Biochemist: The target is a GIY-YIG domain-containing protein from Alphaproteobacteria, possibly just one domain of it, and the binder is a nanobody.

Target: MPIIGNKLAFTRKNIDNAPDEPGVYALYVGGHLIYYGQSKTSIRRDLRDHLAGGMGECTAIATIYDRELALKPPTRQRDLLDEYKRAYGVLPHCNAEALNK

Starting design: QVKLEESGGGLVQAGRSLRLSCAASEHLFNVYAVGWFRQAPGKERESVAVILVSRNIISYADSVKGRFTISRDNAKKTLYLQMNSLKPEDTAVYYCAAFPRSVSGSSSWGQGTQVTVSS

In silico complex, binder last:
């Protein structure tokens, strides 16, 4: 099951209202998913880091995000990535690039 | 690494138009993404318009949709931003950037061109 929620513009204003809670998030350019991320501590902190370019250049291009609270964020992220790979045969671009690092 | 140079910025009245150009040292059809970004003083840089090149997907910031248009002329190795119905809130330094397909490449950024929109 992909993240189901309201996609929001990837801006500081919207991110400042993101949960300061554990969970997962999706980054998009338009309607195209480029990255699934997780945070064991704070979705808000991780999204701020992505916006500032602190988690690499690949995700700095994101224009839209979505997010989901999760009790076990790494497990939920893995499930999202597995589902994506089953559907499309590849990982999202920025997840695949991170593995090459 | 591709080199990028922006031009076309300036001071304009609100409601008017400007066209920014970004000259590239190499063709931009082999990169992952190209786009325009802007940064106002004291604020974080934000995306304005991005093209995912191989998929030809274009995304605009909500604040510029319907007013700004990104385009490319591959023969001229140039990226454009047509900015219509300009608002004072569009005042910023505008950057073009290119993002390589591989991890071994770094993103390329121009030096920026100032756009100032007076009321």
């Amino acid at each position: 099951m992909p993240i189901i929620g309201n996609k929001l513009a990837f801006t500081r204003k919207n991110i400042d209202n993101a949960p300061d809670e554990p969970g997962v998030y999706a980054l998009y350019v338009g309607g195209h998913l480029i990255y699934y991320g997780q945070s064991k501590t704070s979705i808000r902190r991780d999204l701020r880091d992505h916006l500032a370019g602190g988690m690499g250049e690949c995700t700095a291009i994101a224009t839209i995000y979505d997010r989901e609270l999760a009790l076990k964020p790494p497990t939920r992220q893995r499930d999202l990535l597995d589902e994506y790979k089953r559907a499309y045969g590849v990982l999202p671009h920025c997840n695949a690039e991170a593995l090459n690092k | 690494q591709v080199k990028l140079e922006e031009s076309g910025g300036g001071l304009v009245q609100a409601g008017r138009s400007l066209r920014l150009s970004c000259a590239a040292s190499e063709h931009l059809f082999n990169v992952y993404a190209v786009g325009w970004f802007r940064q106002a003083p004291g604020k974080e840089r934000e995306s304005v318009a991005v093209i995912l090149v191989s998929r030809n997907i274009i995304s605009y910031a909500d604040s510029v949709k319907g007013r700004f248009t990104i385009s490319r002329d591959n023969a001229k190795k140039t990226l454009y931003l047509q900015m219509n119905s300009l608002k004072p809130e569009d005042t910023a330094v505008y950057y073009c950037a290119a993002f390589p397909r591989s991890v071994s490449g770094s993103s390329s950024w121009g030096q920026g061109t100032q756009v100032t929109v007076s009321s």

How does it sit?

Structural biologist: Every structure and binding outcome here is a prediction, and nothing is measured. Numbering runs sequentially along each chain, without an antibody scheme. The binder's CDR1 Tyr32 rests on target Ile61 and His93. CDR2 covers target strand residues Val29, His32 and Thr63. In CDR3, Phe99 meets target Ile61, Val103 touches target Glu97, and Ser107 hydrogen-bonds to target Glu57. Framework Glu44 forms a salt bridge with target Arg12.

Biochemist: What do the CDR1 mutations Val31Phe+Tyr32Leu do?

Structural biologist: By the model, this variant is less likely to bind than the start. It has no reliable pose. Binder Val31 has no stable contact to lose, while replacing Tyr32 removes the ring lying against target Ile61 and His93, though either mutation could be responsible.

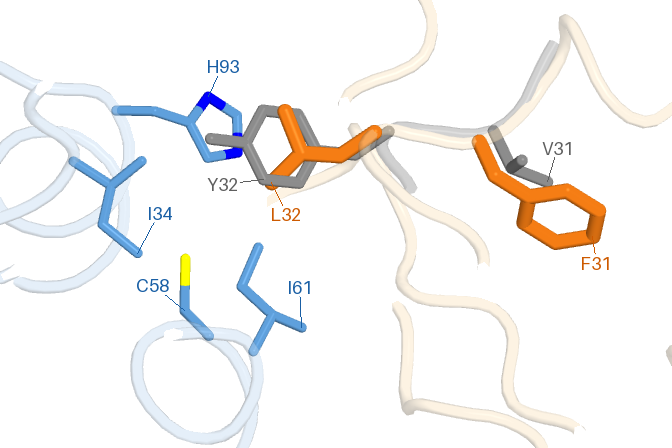
Tyr32Leu+Val31Phe near target Ile61 and His93, with old side chains gray, new ones orange and target residues blue. The close-ups each come from a single predicted structure, whose polar contacts are dashed; the description keeps to bonds found in a majority of the models.

Biochemist: And Phe29Ser+Phe99Asn?

Structural biologist: The model finds it far more likely to bind, so it becomes the running best. In CDR3, Asn99 still lies against target Ile61 and adds a hydrogen bond to the target's Cys58 backbone, which phenylalanine's side chain cannot make. Binder Tyr32 also shifts from target Ile61 to Ile34. The new bond is a plausible explanation, but CDR1 position 29, without lasting contact before or after, could contribute indirectly.

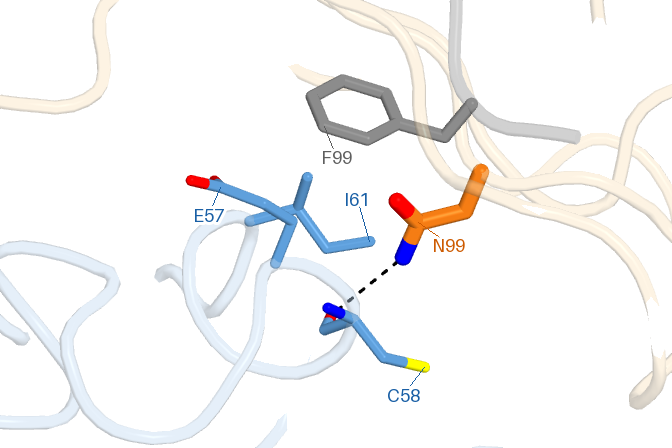
Phe99Asn beside target Glu57, Cys58 and Ile61.

Biochemist: On that background, what about Arg55Asn+Ser59Thr+Arg101Gly+Ser107Pro?

Structural biologist: Binding becomes far less likely in the model, which cannot place the variant confidently. In the running best, CDR2 Arg55 leans on target His32, Ser59 hydrogen-bonds to target Thr63, and CDR3 Ser107 touches target Glu57. Proline restricts the backbone and glycine loosens it, so CDR3 may change shape.

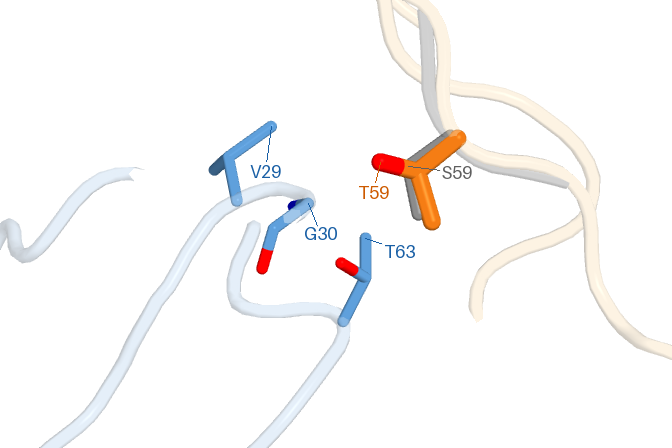
Ser59Thr overlaid on the earlier pose, near target Val29, Gly30 and Thr63.

Biochemist: How does Ser59Leu+Arg101Tyr+Ser106Tyr+Ser107Asn fare?

Structural biologist: It is predicted to be far less likely to bind than the running best, and no dependable pose emerges. Leucine lacks the hydroxyl that Ser59 offers target Thr63. The tyrosines add bulk to CDR3 where there was little or no contact, but blame cannot be assigned.

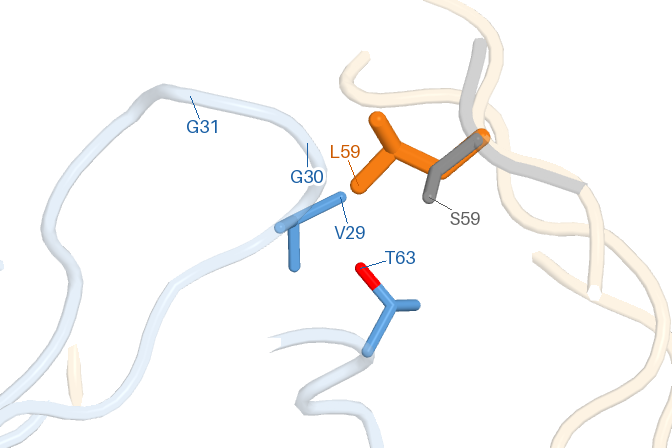
Ser59Leu overlaid on the earlier pose, near target Val29, Gly30 and Thr63.

Biochemist: What happens with Tyr32Leu+Arg55Thr?

Structural biologist: The modelled likelihood of binding falls. Binder Leu32 keeps target His93 but trades target Ile34 for His32, which the shorter Thr55 no longer reaches. Binder Ser59 also loses its hydrogen bond to target Thr63. New contacts around CDR3 apparently do not compensate.

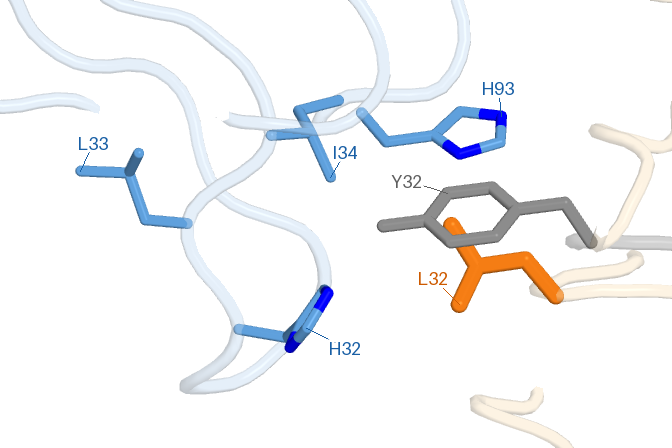
Tyr32Leu among target His32, Ile34 and His93.

Biochemist: And Val31Phe+Tyr32Leu, now on the running best?

Structural biologist: This variant is less likely to bind, by the model. Binder Phe31 finds no lasting partner, and Leu32 holds target His93 but loses Ile34, perhaps because it is shorter than tyrosine. Binder Arg55 also leaves target His32.

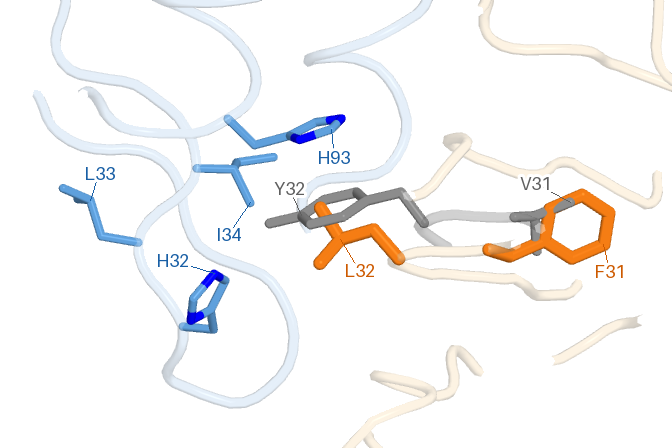
Tyr32Leu+Val31Phe near target His32, Ile34 and His93.

Biochemist: What about Tyr32Leu+Arg55Gly?

Structural biologist: The model rates it far less likely to bind and gives no trustworthy pose. It differs from Tyr32Leu+Arg55Thr only at binder position 55, so glycine accounts for the steeper drop. Since threonine already misses target His32, added CDR2 flexibility may be the reason.

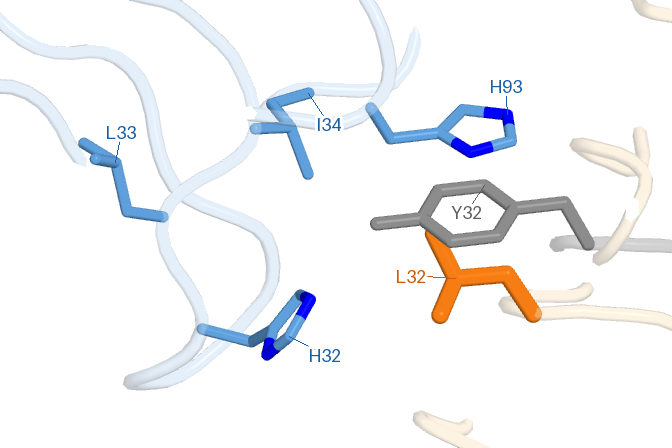
Tyr32Leu beside target His32, Leu33, Ile34 and His93.

Biochemist: How does Tyr32Phe+Val103Ala compare?

Structural biologist: It comes out less likely to bind in the prediction. Binder Phe32 keeps tyrosine's contacts with target Ile34 and His93. In CDR3, Ala103 still touches target Ala96 and Glu97, but swaps packing against target Asn100 for a backbone hydrogen bond. Alanine may cover this helix less well, although the missing tyrosine hydroxyl could also matter.

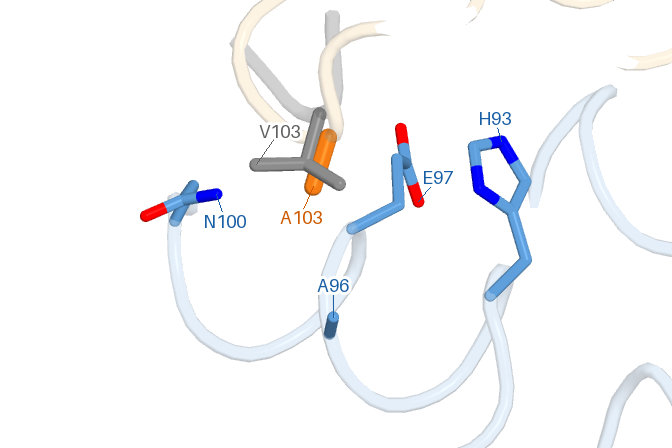
Val103Ala against target His93, Ala96, Glu97 and Asn100.

Biochemist: And Tyr32Gln+Val50Leu?

Structural biologist: By the model, binding is far less likely, with no settled pose. Glutamine puts a polar group where the binder's ring meets target Ile34 and His93. In CDR2, leucine may crowd the spot Val50 fills against target Val29 and Thr63.

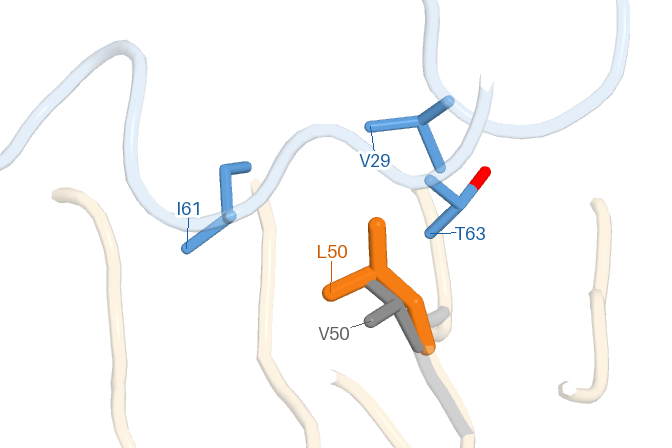
Val50Leu overlaid on the earlier pose, near target Val29, Ile61 and Thr63.

Biochemist: What does Val31Phe+Tyr32Leu+Ser102Asp+Gly105Leu give?

Structural biologist: A variant the model considers more likely to bind, and the new running best. Binder Leu32 sits against target His32 and His93. Phe31 and Asp102 have no persistent contact, and Leu105, like glycine, only grazes target Glu97. The CDR1 pair alone was unfavorable on this background, so the CDR3 pair makes the difference, perhaps by shaping the loop. Binder Val103 now reaches target His93 and Ser107 reaches target Cys58, while CDR2 gives up some contacts.

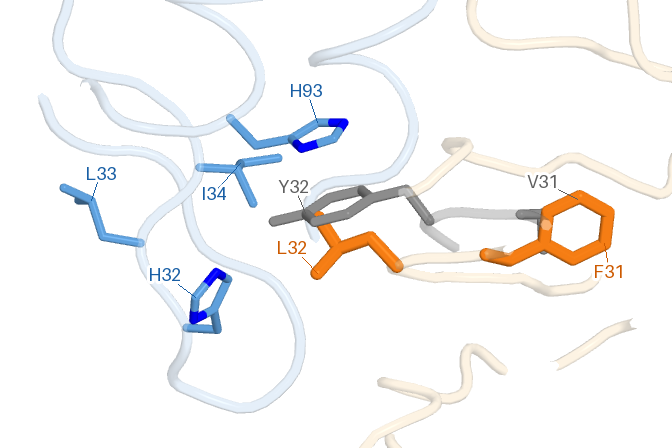
Tyr32Leu+Val31Phe next to target His32, Ile34 and His93.

Biochemist: Carrying those forward, what about Pro100Asn+Ser107Gly?

Structural biologist: The predicted chance of binding drops sharply. Binder Asn100 keeps proline's backbone hydrogen bond to target His93. However, Ser107 was packed against target Glu57 and Cys58 and hydrogen-bonded to Glu97, whereas glycine merely brushes Glu97. That loss is a likely cause, and both mutations may also loosen CDR3.

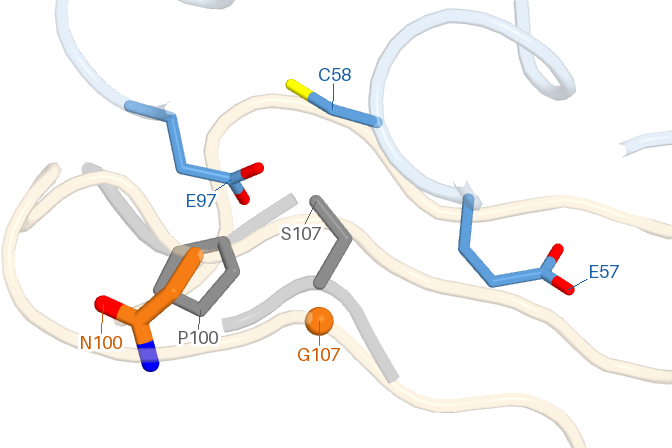
Ser107Gly+Pro100Asn near target Glu57, Cys58 and Glu97.

Biochemist: And Ser59Thr+Asn99Lys+Ser104Asp+Leu105Ile?

Structural biologist: It is far less likely to bind, by the model, and its placement is uncertain. Lysine replaces the short amide that bonds to the target's Cys58 backbone, and Asp104 adds negative charge near a helix carrying target Glu97. Either might hurt, but neither is tested alone.

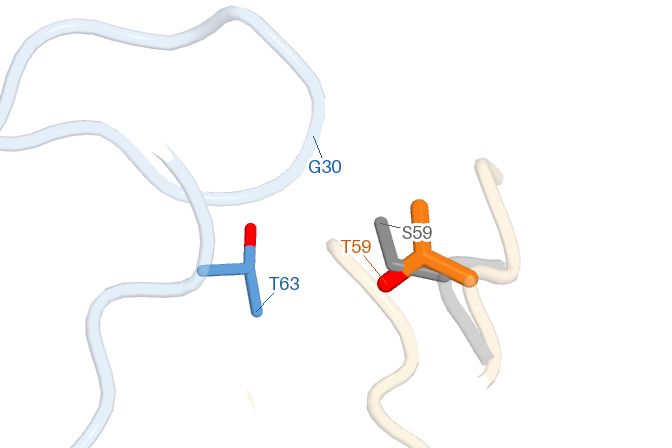
Ser59Thr overlaid on the earlier pose, beside target Gly30 and Thr63.

Biochemist: What about Asn99Lys+Ser107Arg?

Structural biologist: The model makes binding far less likely and finds no convincing pose. Positive charges might seem suited to target Glu57 and Glu97, but these long side chains replace small ones nestled by target Cys58 and may not fit.

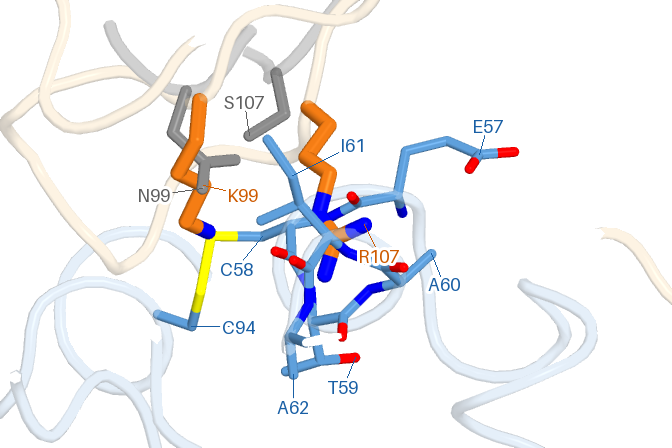
Ser107Arg+Asn99Lys overlaid on the earlier pose, near target Glu57, Cys58 and Ile61.

Biochemist: How does Ser59Asp+Pro100Asn+Ser104Met+Ser107Gln do?

Structural biologist: This one is far less likely to bind in the prediction, and lacks a clear pose. Aspartate brings a charge to the contact with target Thr63, and glutamine may be too long to reproduce Ser107's bonding to target Glu97. The individual effects remain unresolved.

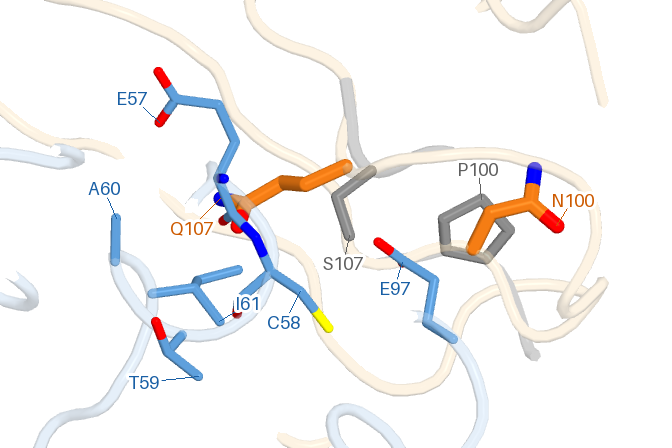
Ser107Gln+Pro100Asn overlaid on the earlier pose, near target Glu57, Cys58 and Glu97.

Biochemist: And Ala33Asn+Ile57Tyr?

Structural biologist: Modelled binding becomes much less likely, with no firm placement. In the running best, CDR1 Ala33 touches target Val29 and CDR2 Ile57 lies over target Gly30. Both replacements are larger and more polar, which may disrupt this close nonpolar fit.

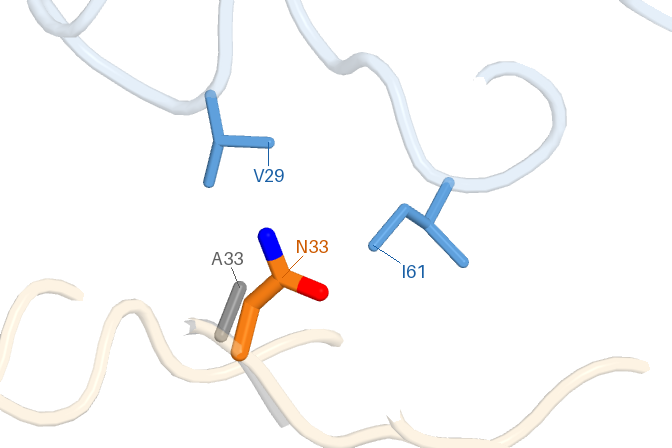
Ala33Asn near target Val29 and Ile61.

Biochemist: What does Leu52Val+Val103Ile do?

Structural biologist: It leaves the binder less likely to bind, by the model. The shorter CDR2 Val52 keeps target Val29 but loses His32. Binder Ile103 retains target Ala96 and the backbone bond to Asn100, but its packing shifts from His93 to Asn100. Reduced cover over the target's histidines may explain the decline.

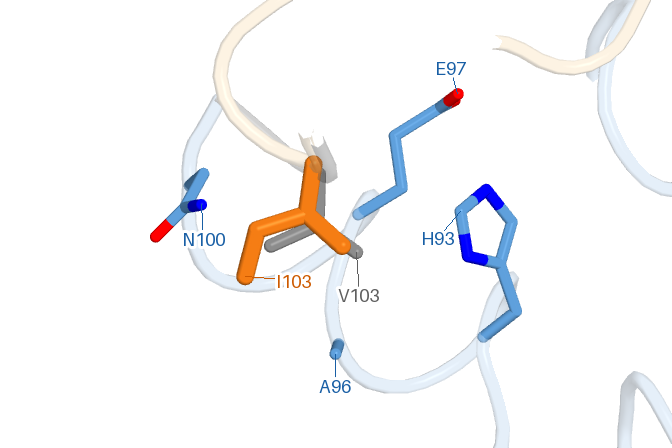
Val103Ile against target His93, Ala96 and Asn100.

Biochemist: And Asn99Gly+Ser107Asp?

Structural biologist: The prediction is that it is far less likely to bind, and no pose is credible. Glycine removes the side chain that meets target Cys58 and Ile61, while aspartate would sit between target Glu57 and Glu97, inviting repulsion.

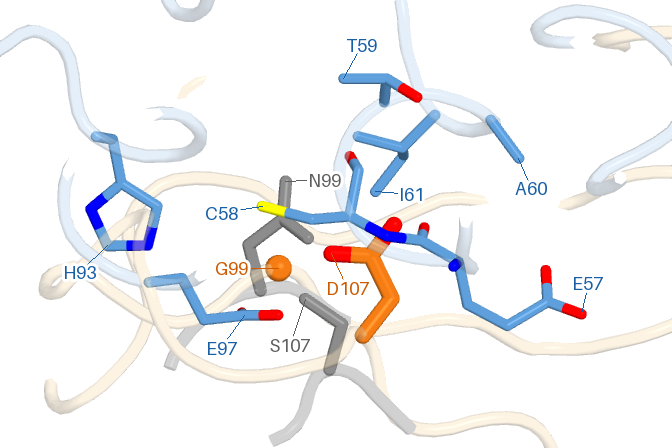
Ser107Asp+Asn99Gly overlaid on the earlier pose, near target Glu57, Cys58, Ile61 and Glu97.

Biochemist: What about Ser59Lys+Ser107Thr?

Structural biologist: By the model, it is far less likely to bind. The local contacts do not explain this: binder Thr107 preserves serine's interactions, and Lys59 keeps target Thr63 while adding Ile64. Elsewhere, binder Arg45 loses its salt bridge and Trp109 its hydrogen bond to target Glu57, and Asn99 loses its bond to target Cys58. A shift in seating may be responsible.

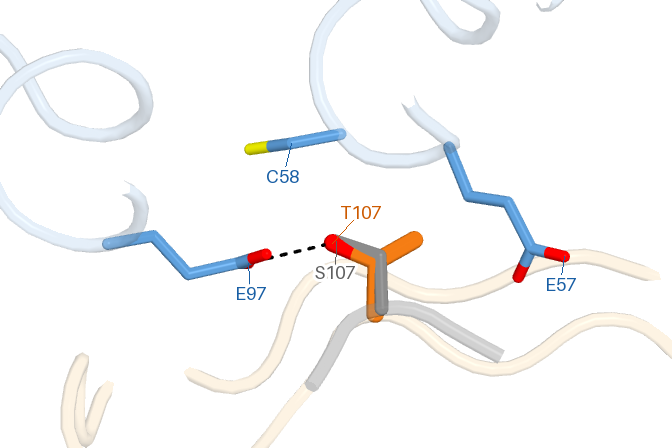
Ser107Thr beside target Glu57, Cys58 and Glu97.

Biochemist: Which design is best overall?

Structural biologist: The one carrying Phe29Ser+Val31Phe+Tyr32Leu+Phe99Asn+Ser102Asp+Gly105Leu. The model finds it far more likely to bind than the start, with moderate confidence in the interface.

Final design: QVKLEESGGGLVQAGRSLRLSCAASEHLSNFLAVGWFRQAPGKERESVAVILVSRNIISYADSVKGRFTISRDNAKKTLYLQMNSLKPEDTAVYYCAANPRDVSLSSSWGQGTQVTVSS

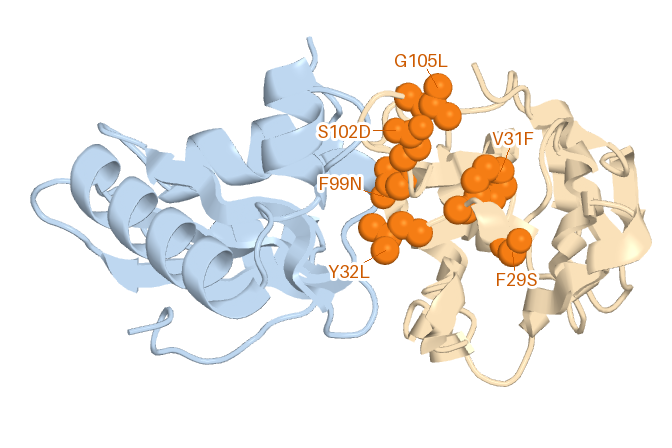
The whole final complex, with the target pale blue, the binder pale orange and side chains that differ from the start as orange spheres.

Biochemist: So what does this target want from a binder?

Structural biologist: The predictions favor small polar side chains around target Glu57, Cys58 and Glu97: binder Asn99 bonding to the Cys58 backbone, and Ser107 bonding to Glu97. Binder Pro100 and Val103 hold the target helix from His93 to Asn100, with valine apparently a suitable size. In the framework, Arg45 and Trp109 engage target Glu57, and Glu44 pairs with target Arg12.

They also favor closely fitting nonpolar side chains at binder Ala33, Phe37, Val50, Leu52 and Ile57, covering target Val29, Gly30, His32, Ile61 and Thr63, with little Ser59 beside Thr63. Binder Leu32 is favored only in combination with Asp102 and Leu105, which may help indirectly.

The predictions argue against replacing binder Ser59, Asn99 or Ser107, particularly with long or charged side chains, and against glycine at binder position 55 or extra polar bulk over the target's strands. Because every variant combines mutations, most of these preferences for individual positions remain inferences.